Mutating a nanobody against a DprA winged helix domain

The surface covered by the nanobody combined a tryptophan-rich helix, a neighbouring polar loop and a second loop nearer the C-terminus. It belonged to a DprA winged helix domain-containing protein from Burkholderiales. All structures and binding effects described here were computed, and none was measured.

Target sequence: MDAQSPSREVAAAAEVIRQHLLQHPQASDTAEGIQRWWVLPQLGEVSLQVVEAALALLETEGVIQRLQQAWAPTAYLAARPQGEGRRPTDH

Starting nanobody: QVQLVESGGGLVQVGGSLRLSCVVSGSIPSTYAIGWYRQAPGKRREMVADISSGGSTNYAGSVKGRFTISRDNAKKTSYLQMNNVKPEDTGVYYCRLHPYGAYWGQGTQVTVSS

Predicted structure:
């Protein structure tokens, strides 16, 4: 059952992206922008394929969502804040 | 929110020069990079040049030696100096601010004519 085990490189990129969104909740970019501006400063060069795999993993985990635009490349941004899958009560 | 306004586009003859400007306003992060992109008719958007908060530059191979990106942090403005323009430089030019790279403005049209 090997298709579900991300490489160390993919896991590291996913963690960098996760931390970036925690610190900058309004941040967004394309996969190439995330590679260049979010990942490169922390990990050095990783391939676009690694970044795309990390984004896919984070998407399945509900950390990020896609912004698909007919006139622009697909971008990625934070999904709604994680709770127990429902909105917490205000107090 | 951040706002980006591109200007300086227009008609320019092959071999000529043009300078584009990108003014950034609104809720700007303390450090940011600026990228210039373009979209030719019938083609996907492509990177042209970018400049880091510290001033390090990067260029697409098709524009190296002809275009120069710069920034003036006090004016929150980036400039794209386009020299020796070619017909393939025709397109709409956009700037983007990273980390807010999902947002695109209306851009500024550059048309290269003989």
């Amino acid at each position: 059952m090997d298709a579900q085990s991300p490489s160390r490189e993919v896991a590291a990129a996913a963690e960098v992206i996760r931390q970036h969104l925690l610190q900058h909740p309004q941040a967004s970019d394309t996969a190439e922008g995330i590679q260049r501006w979010w990942v490169l400063p922390q990990l050095g060069e990783v391939s676009l394929q690694v970044v795309e795999a990390a984004l896919a993993l984070l998407e399945t985990e509900g950390v990020i969502q896609r912004l698909q635009q007919a006139w622009a490349p697909t971008a990625y941004l934070a999904a709604r804040p994680q709770g127990e899958g429902r909105r917490p009560t205000d107090h | 929110q951040v706002q980006l306004v591109e200007s300086g586009g227009g008609l320019v003859q092959v071999g000529g020069s043009l300078r584009l400007s990108c003014v950034v306003s609104g809720s700007i992060p303390s450090t940011y990079a600026i990228g210039w992109y373009r979209q030719a008719p019938g083609k996907r958007r492509e990177m042209v040049a970018d400049i880091s908060s510290g001033g390090s530059t990067n260029y697409a191979g098709s524009v190296k030696g002809r275009f120069t990106i710069s920034r003036d942090n006090a004016k929150k403005t980036s400039y794209l100096q386009m020299n020796n323009v070619k017909p393939e430089d025709t397109g709409v030019y956009y700037c983007r601010l990273h980390p807010y790279g999902a947002y695109w403005g209306q851009g500024t049209q550059v048309t290269v004519s003989s």

Residues were numbered sequentially along each chain, without an antibody numbering scheme. In the starting model, binder residues A33, D50, S52 and H98 gathered around target W37, and D50 formed a salt bridge with target R36. CDR3 followed the polar loop, where binder R96 and H98 engaged target D29. Framework residues R45 and W104 lay against the loop carrying target W71. This design was the initial lead, and a script chose each step's mutations on the current lead.

The first step combined P99R and A102G in CDR3. With both in place, the binder appeared in the prediction to outbind the starting design. P99 had made a backbone hydrogen bond with target S28, whereas R99 bonded through its backbone to H20 and rested against W37. A102 had leaned on target S28, which G102 only grazed. The pose shifted, bringing framework R44 against target W71 and taking binder Y100 off Q26 and A27. Replacing proline frees a backbone NH and glycine adds flexibility, so the loop may have settled more comfortably, though neither mutation could be credited alone. The pair was carried forward.

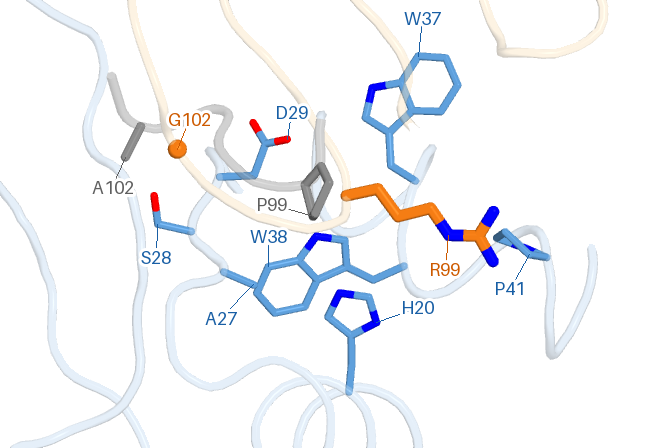
P99R and A102G near target H20, S28, W37 and P41, with old side chains gray, new ones orange and target residues blue. Each close-up shows one of several predicted models, with close polar atoms joined by dashes; some don't hold up in repeat predictions, and the text doesn't count them.

Following Y103R, also in CDR3, the target was predicted to be bound better than by the current lead. Neither tyrosine nor arginine kept a steady contact with the target, and binder R99 lost its packing against W37, so the contacts did not explain the gain. R103 was retained.

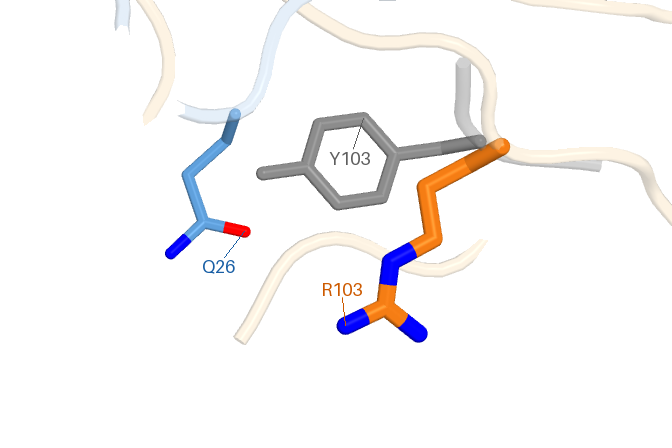
Y103R with target Q26.

With H98Y and G101Y in CDR3, the binder was expected to bind far less tightly. H98 had hydrogen-bonded to target D29 and lain against W37, while G101 had skimmed Q26, A27 and S28. The variant could not be placed reliably, leaving its contacts unknown. Two tyrosines may have crowded the loop, or the histidine's bond may have been missed. Both mutations were dropped.

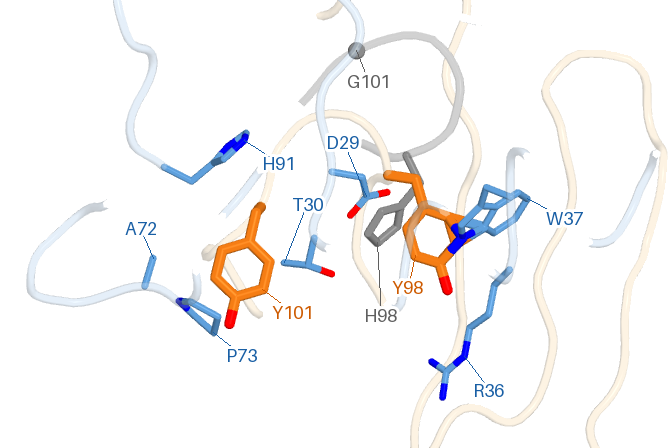
H98Y and G101Y among target D29, T30, R36 and W37.

S52T, in CDR2, was computed to be a strongly affinity-reducing change. The serine had sat against target W37, and the threonine variant gave no dependable binding geometry. Threonine keeps the hydroxyl and adds only a methyl group, which suggested that this design was sensitive to small changes beside the indole ring. The current lead was kept.

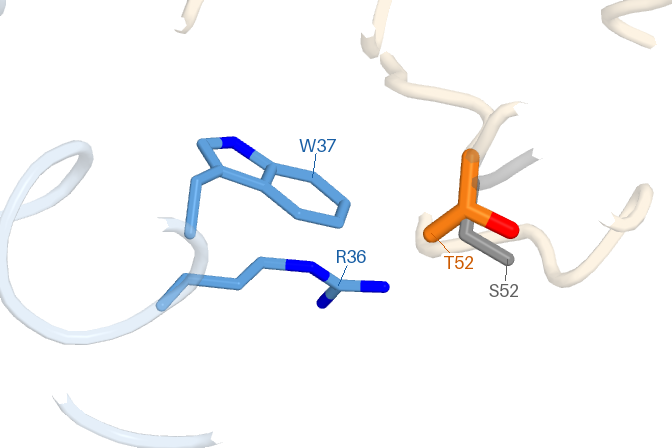
S52T beside target R36 and W37.

The S52K variant was set against the current lead, and its predicted binding was far inferior. Again no trustworthy pose emerged. Lysine replaced a small neighbour of target W37 with a long, positive chain near target R36, so bulk and charge repulsion were both plausible causes. It was discarded.

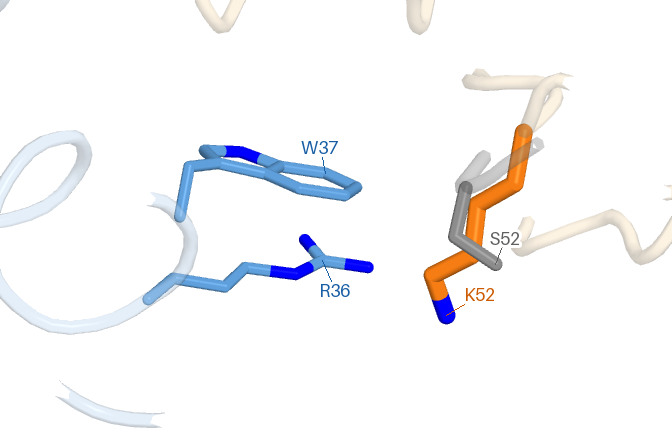
S52K beside target R36 and W37.

The D50E variant, in CDR2, was modelled as a much weaker binder than the current lead. D50 had nestled against target R36 and W37 and paired its charge with R36. Glutamate preserved that charge, yet the complex could no longer be modelled with confidence. The salt bridge probably depended on aspartate's shorter reach, and D50 stayed.

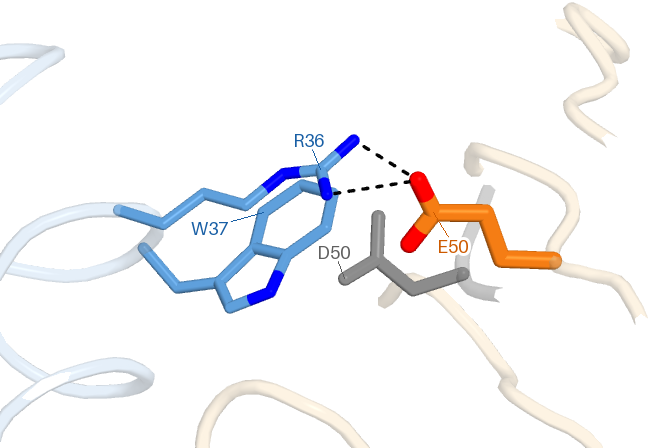
D50E next to target R36 and W37.

With S52P and R96G in place, the binder appeared in the calculation to underperform the current lead by a wide margin. Besides S52's contact with target W37, the pair removed an arginine that had bonded to the backbone of target S28 and formed a salt bridge with D29. Glycine can do neither with a side chain, and proline may have distorted CDR2. The pose was unresolved, the two effects could not be separated, and neither mutation was kept.

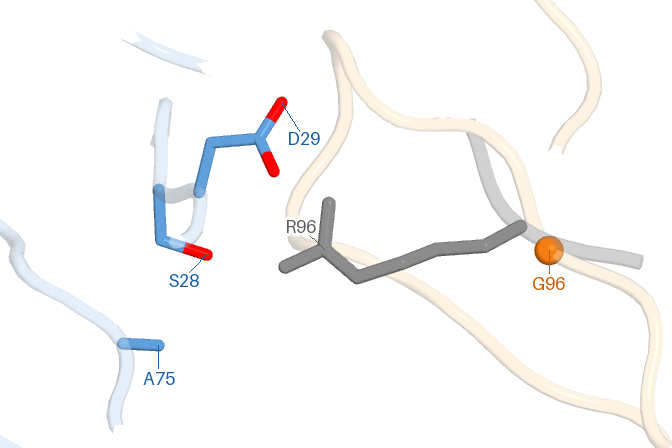
R96G near target S28, D29 and A75.

Following I51S in CDR2 and R96T in CDR3, the target was predicted to be bound much worse than by the current lead. I51 had only brushed target W37, although it may have supported the nanobody's fold. Threonine lacked the length and charge of R96 for pairing with target D29. No reliable complex was obtained, and the pair was rejected. Both losses of R96 pointed to its importance, but each came with another mutation.

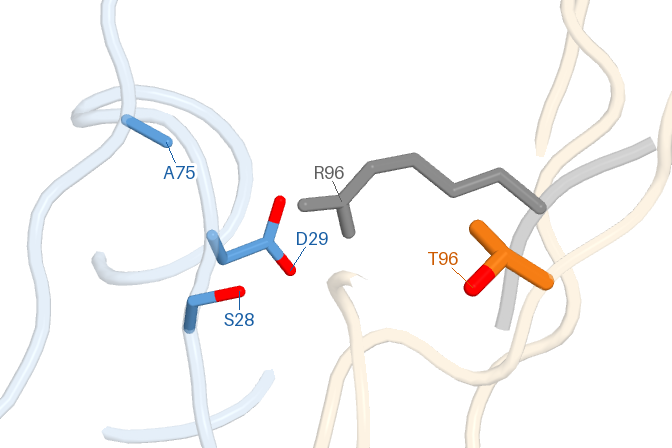
R96T near target S28, D29 and A75.

With A33I in CDR1 and G101H in CDR3, the binder was expected to bind far less tightly. A33 had rested on target W37, and G101 had passed lightly over Q26 to S28. Both positions gained bulk, so crowding at either was possible, but the placement was too uncertain to tell. The current lead stood.

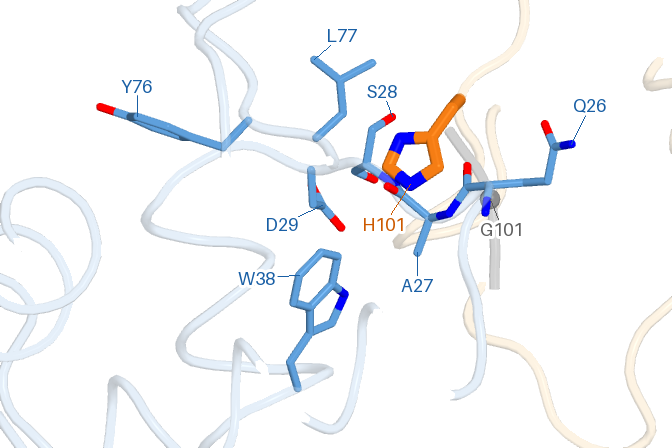
G101H, laid onto the earlier design's pose, near target Q26, A27, S28 and D29.

D50G with Y100M was computed to be a sharply affinity-reducing change. Glycine removed the carboxylate that paired with target R36, and methionine replaced a ring that by then lay against target H24. The variant had no well-defined pose. Given the D50E result, the lost aspartate was the likelier cause, though Y100M may have contributed. Neither was adopted.

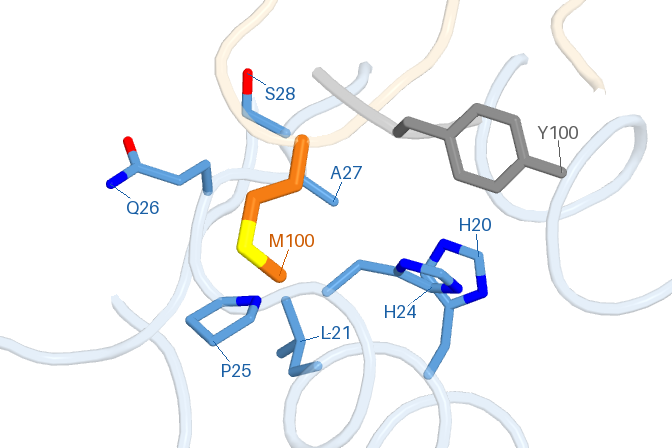
Y100M, laid onto the earlier design's pose, near target H20, H24 and Q26.

The A33G variant was compared with the current lead, and its predicted binding was superior. Alanine had pressed on target W37, whereas glycine made only slight contact. Elsewhere, binder R44 gained a hydrogen bond to the backbone of target A72, and the backbone of binder S56 gained one to R36. Removing the methyl group may have let the nanobody seat better around the tryptophan. G33 was carried forward.

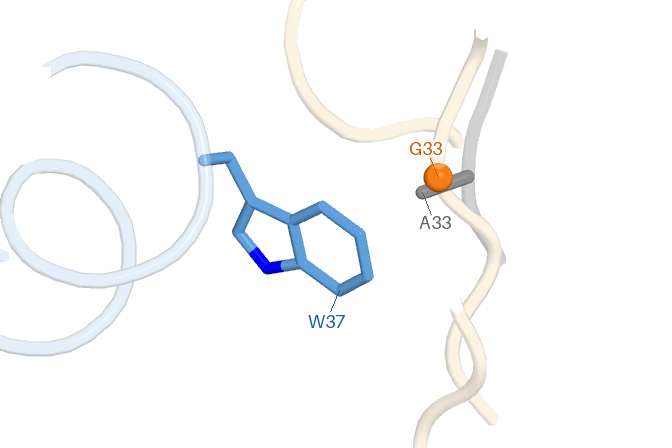
A33G beside target W37.

S52T, now on the G33 background, was modelled as a much weaker binder than the current lead. Serine had still been touching target W37, and threonine once more left the pose undetermined. Any room freed at position 33 was apparently insufficient, and the mutation was set aside.

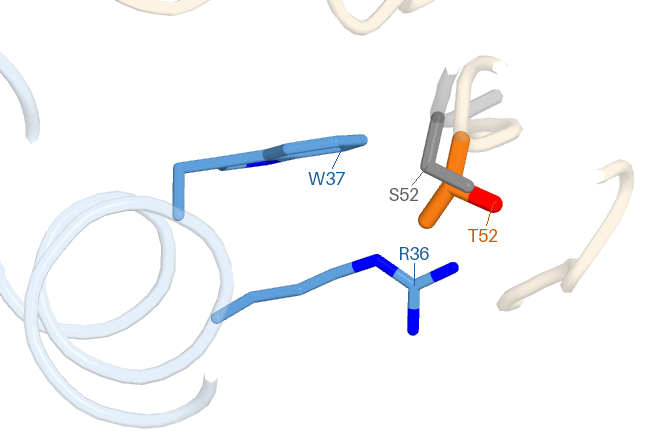
S52T with target R36 and W37.

With S52T and G101S together, the binder appeared in the prediction to outbind the current lead. T52 lay against target W37 as serine had, and S101 remained as loosely associated with Q26 to S28 as glycine. Binder W104 gained packing on target W71, while R96 lost a hydrogen bond to S28. Since this variant differed from the previous one only by G101S, threonine's effect evidently depended on position 101. Serine may have steadied CDR3, but the contacts did not explain the reversal, and G101S was not tested alone. Both mutations were kept.

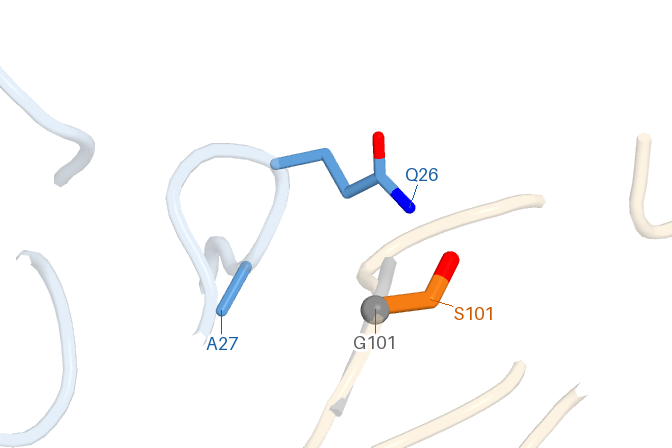
G101S near target Q26 and A27.

Following T57Y in CDR2, the target was predicted to be bound about as well as by the current lead. Both residues only grazed target R36, so the larger ring seemed to find nothing useful at this edge of the interface. T57 stayed.

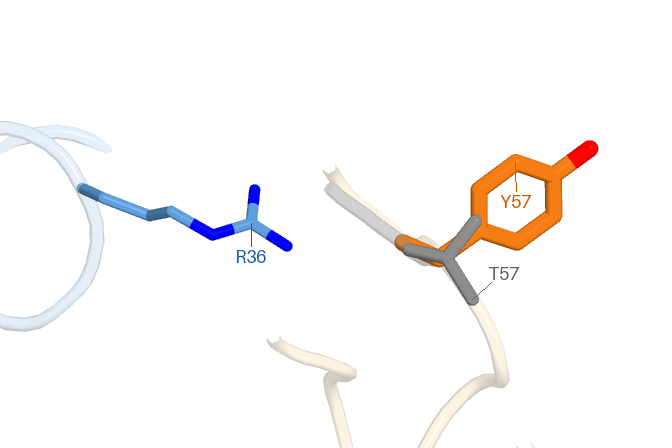
T57Y near target R36.

With R99P and Y100F, the binder was expected to bind much less tightly. P99 kept the backbone hydrogen bond to target H20 and lay against H20 and W37, but lacked arginine's contact with P41. F100 rested on target H24 as tyrosine had. Binder H98 also lost a hydrogen bond to target W37, and W104 came off W71. Proline may have constrained the loop unfavourably, although the missing tyrosine hydroxyl could not be excluded. The pair was dropped.

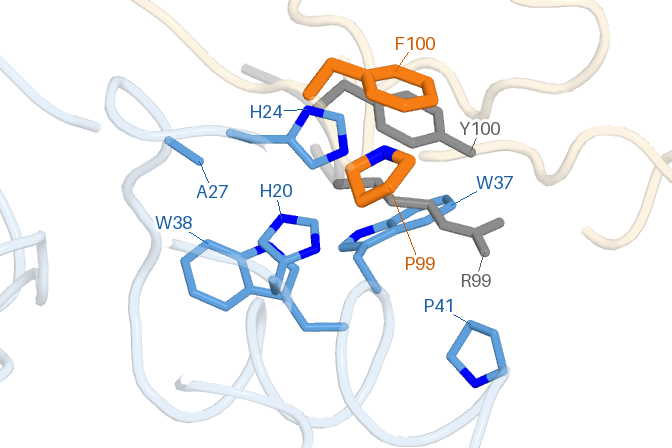
R99P and Y100F among target H20, H24, W37 and P41.

N58Q in CDR2 with S101Q in CDR3 was computed to be a roughly affinity-neutral change. Q58 reached far enough to lie against target R36, which asparagine had merely skimmed, and Q101 stayed as peripheral to Q26 to S28 as serine. The added contact brought no net benefit, so the current lead was unchanged.

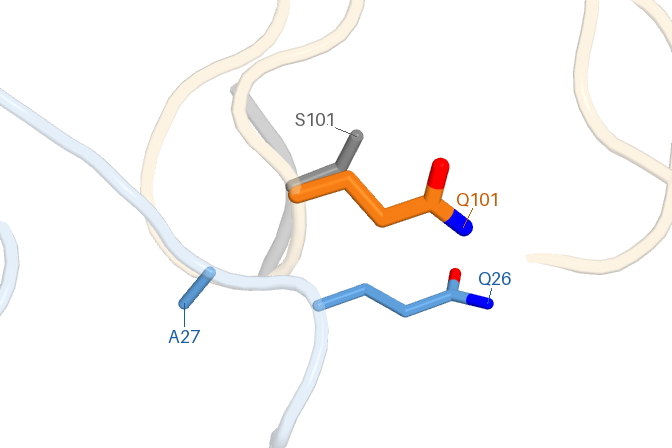
S101Q near target Q26 and A27.

The R99M variant was set against the current lead, and its predicted binding was far inferior. Methionine retained the backbone hydrogen bond to target H20, added one to W38 and packed against H20 and W37. Like proline, however, it lost the contact with P41 and the positive charge. This single mutation suggested that arginine's reach or charge mattered more than the added contacts. R99 was kept.

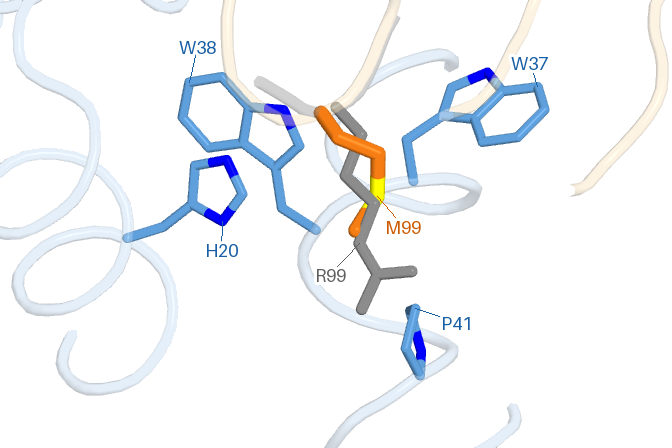
R99M among target H20, W37, W38 and P41.

The best design overall carried A33G, S52T, P99R, G101S, A102G and Y103R. It was predicted to bind far better than the starting nanobody, with a confidently modelled interface.

Final sequence: QVQLVESGGGLVQVGGSLRLSCVVSGSIPSTYGIGWYRQAPGKRREMVADITSGGSTNYAGSVKGRFTISRDNAKKTSYLQMNNVKPEDTGVYYCRLHRYSGRWGQGTQVTVSS

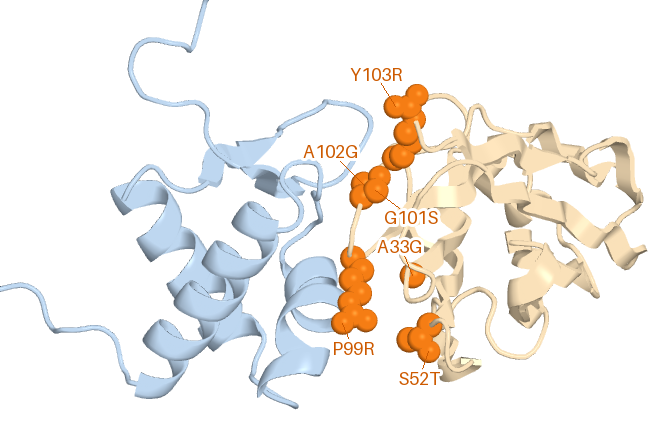
The final complex, with the target pale blue, the binder pale orange and side chains differing from the start shown as orange spheres.

The predictions favored a binder that fitted closely around target W37 and met the charges on either side. That meant aspartate at binder position 50 for target R36, arginine at 96 and histidine at 98 for D29, and arginine at 99 to reach across W37 to P41. Glycine was preferred at 33, and position 52 needed a small hydroxyl side chain, with threonine succeeding only alongside S101. Binder Y100 covered target H24, while framework R44, R45 and W104 held the W71 loop, although those three were never varied. Positions 57 and 58 tolerated larger residues without gain. The predictions argued against lengthening or removing D50, replacing R96, putting methionine or proline at 99, and adding bulk beside W37. Variants with a ring at 101 also fared poorly, though always in company with another mutation.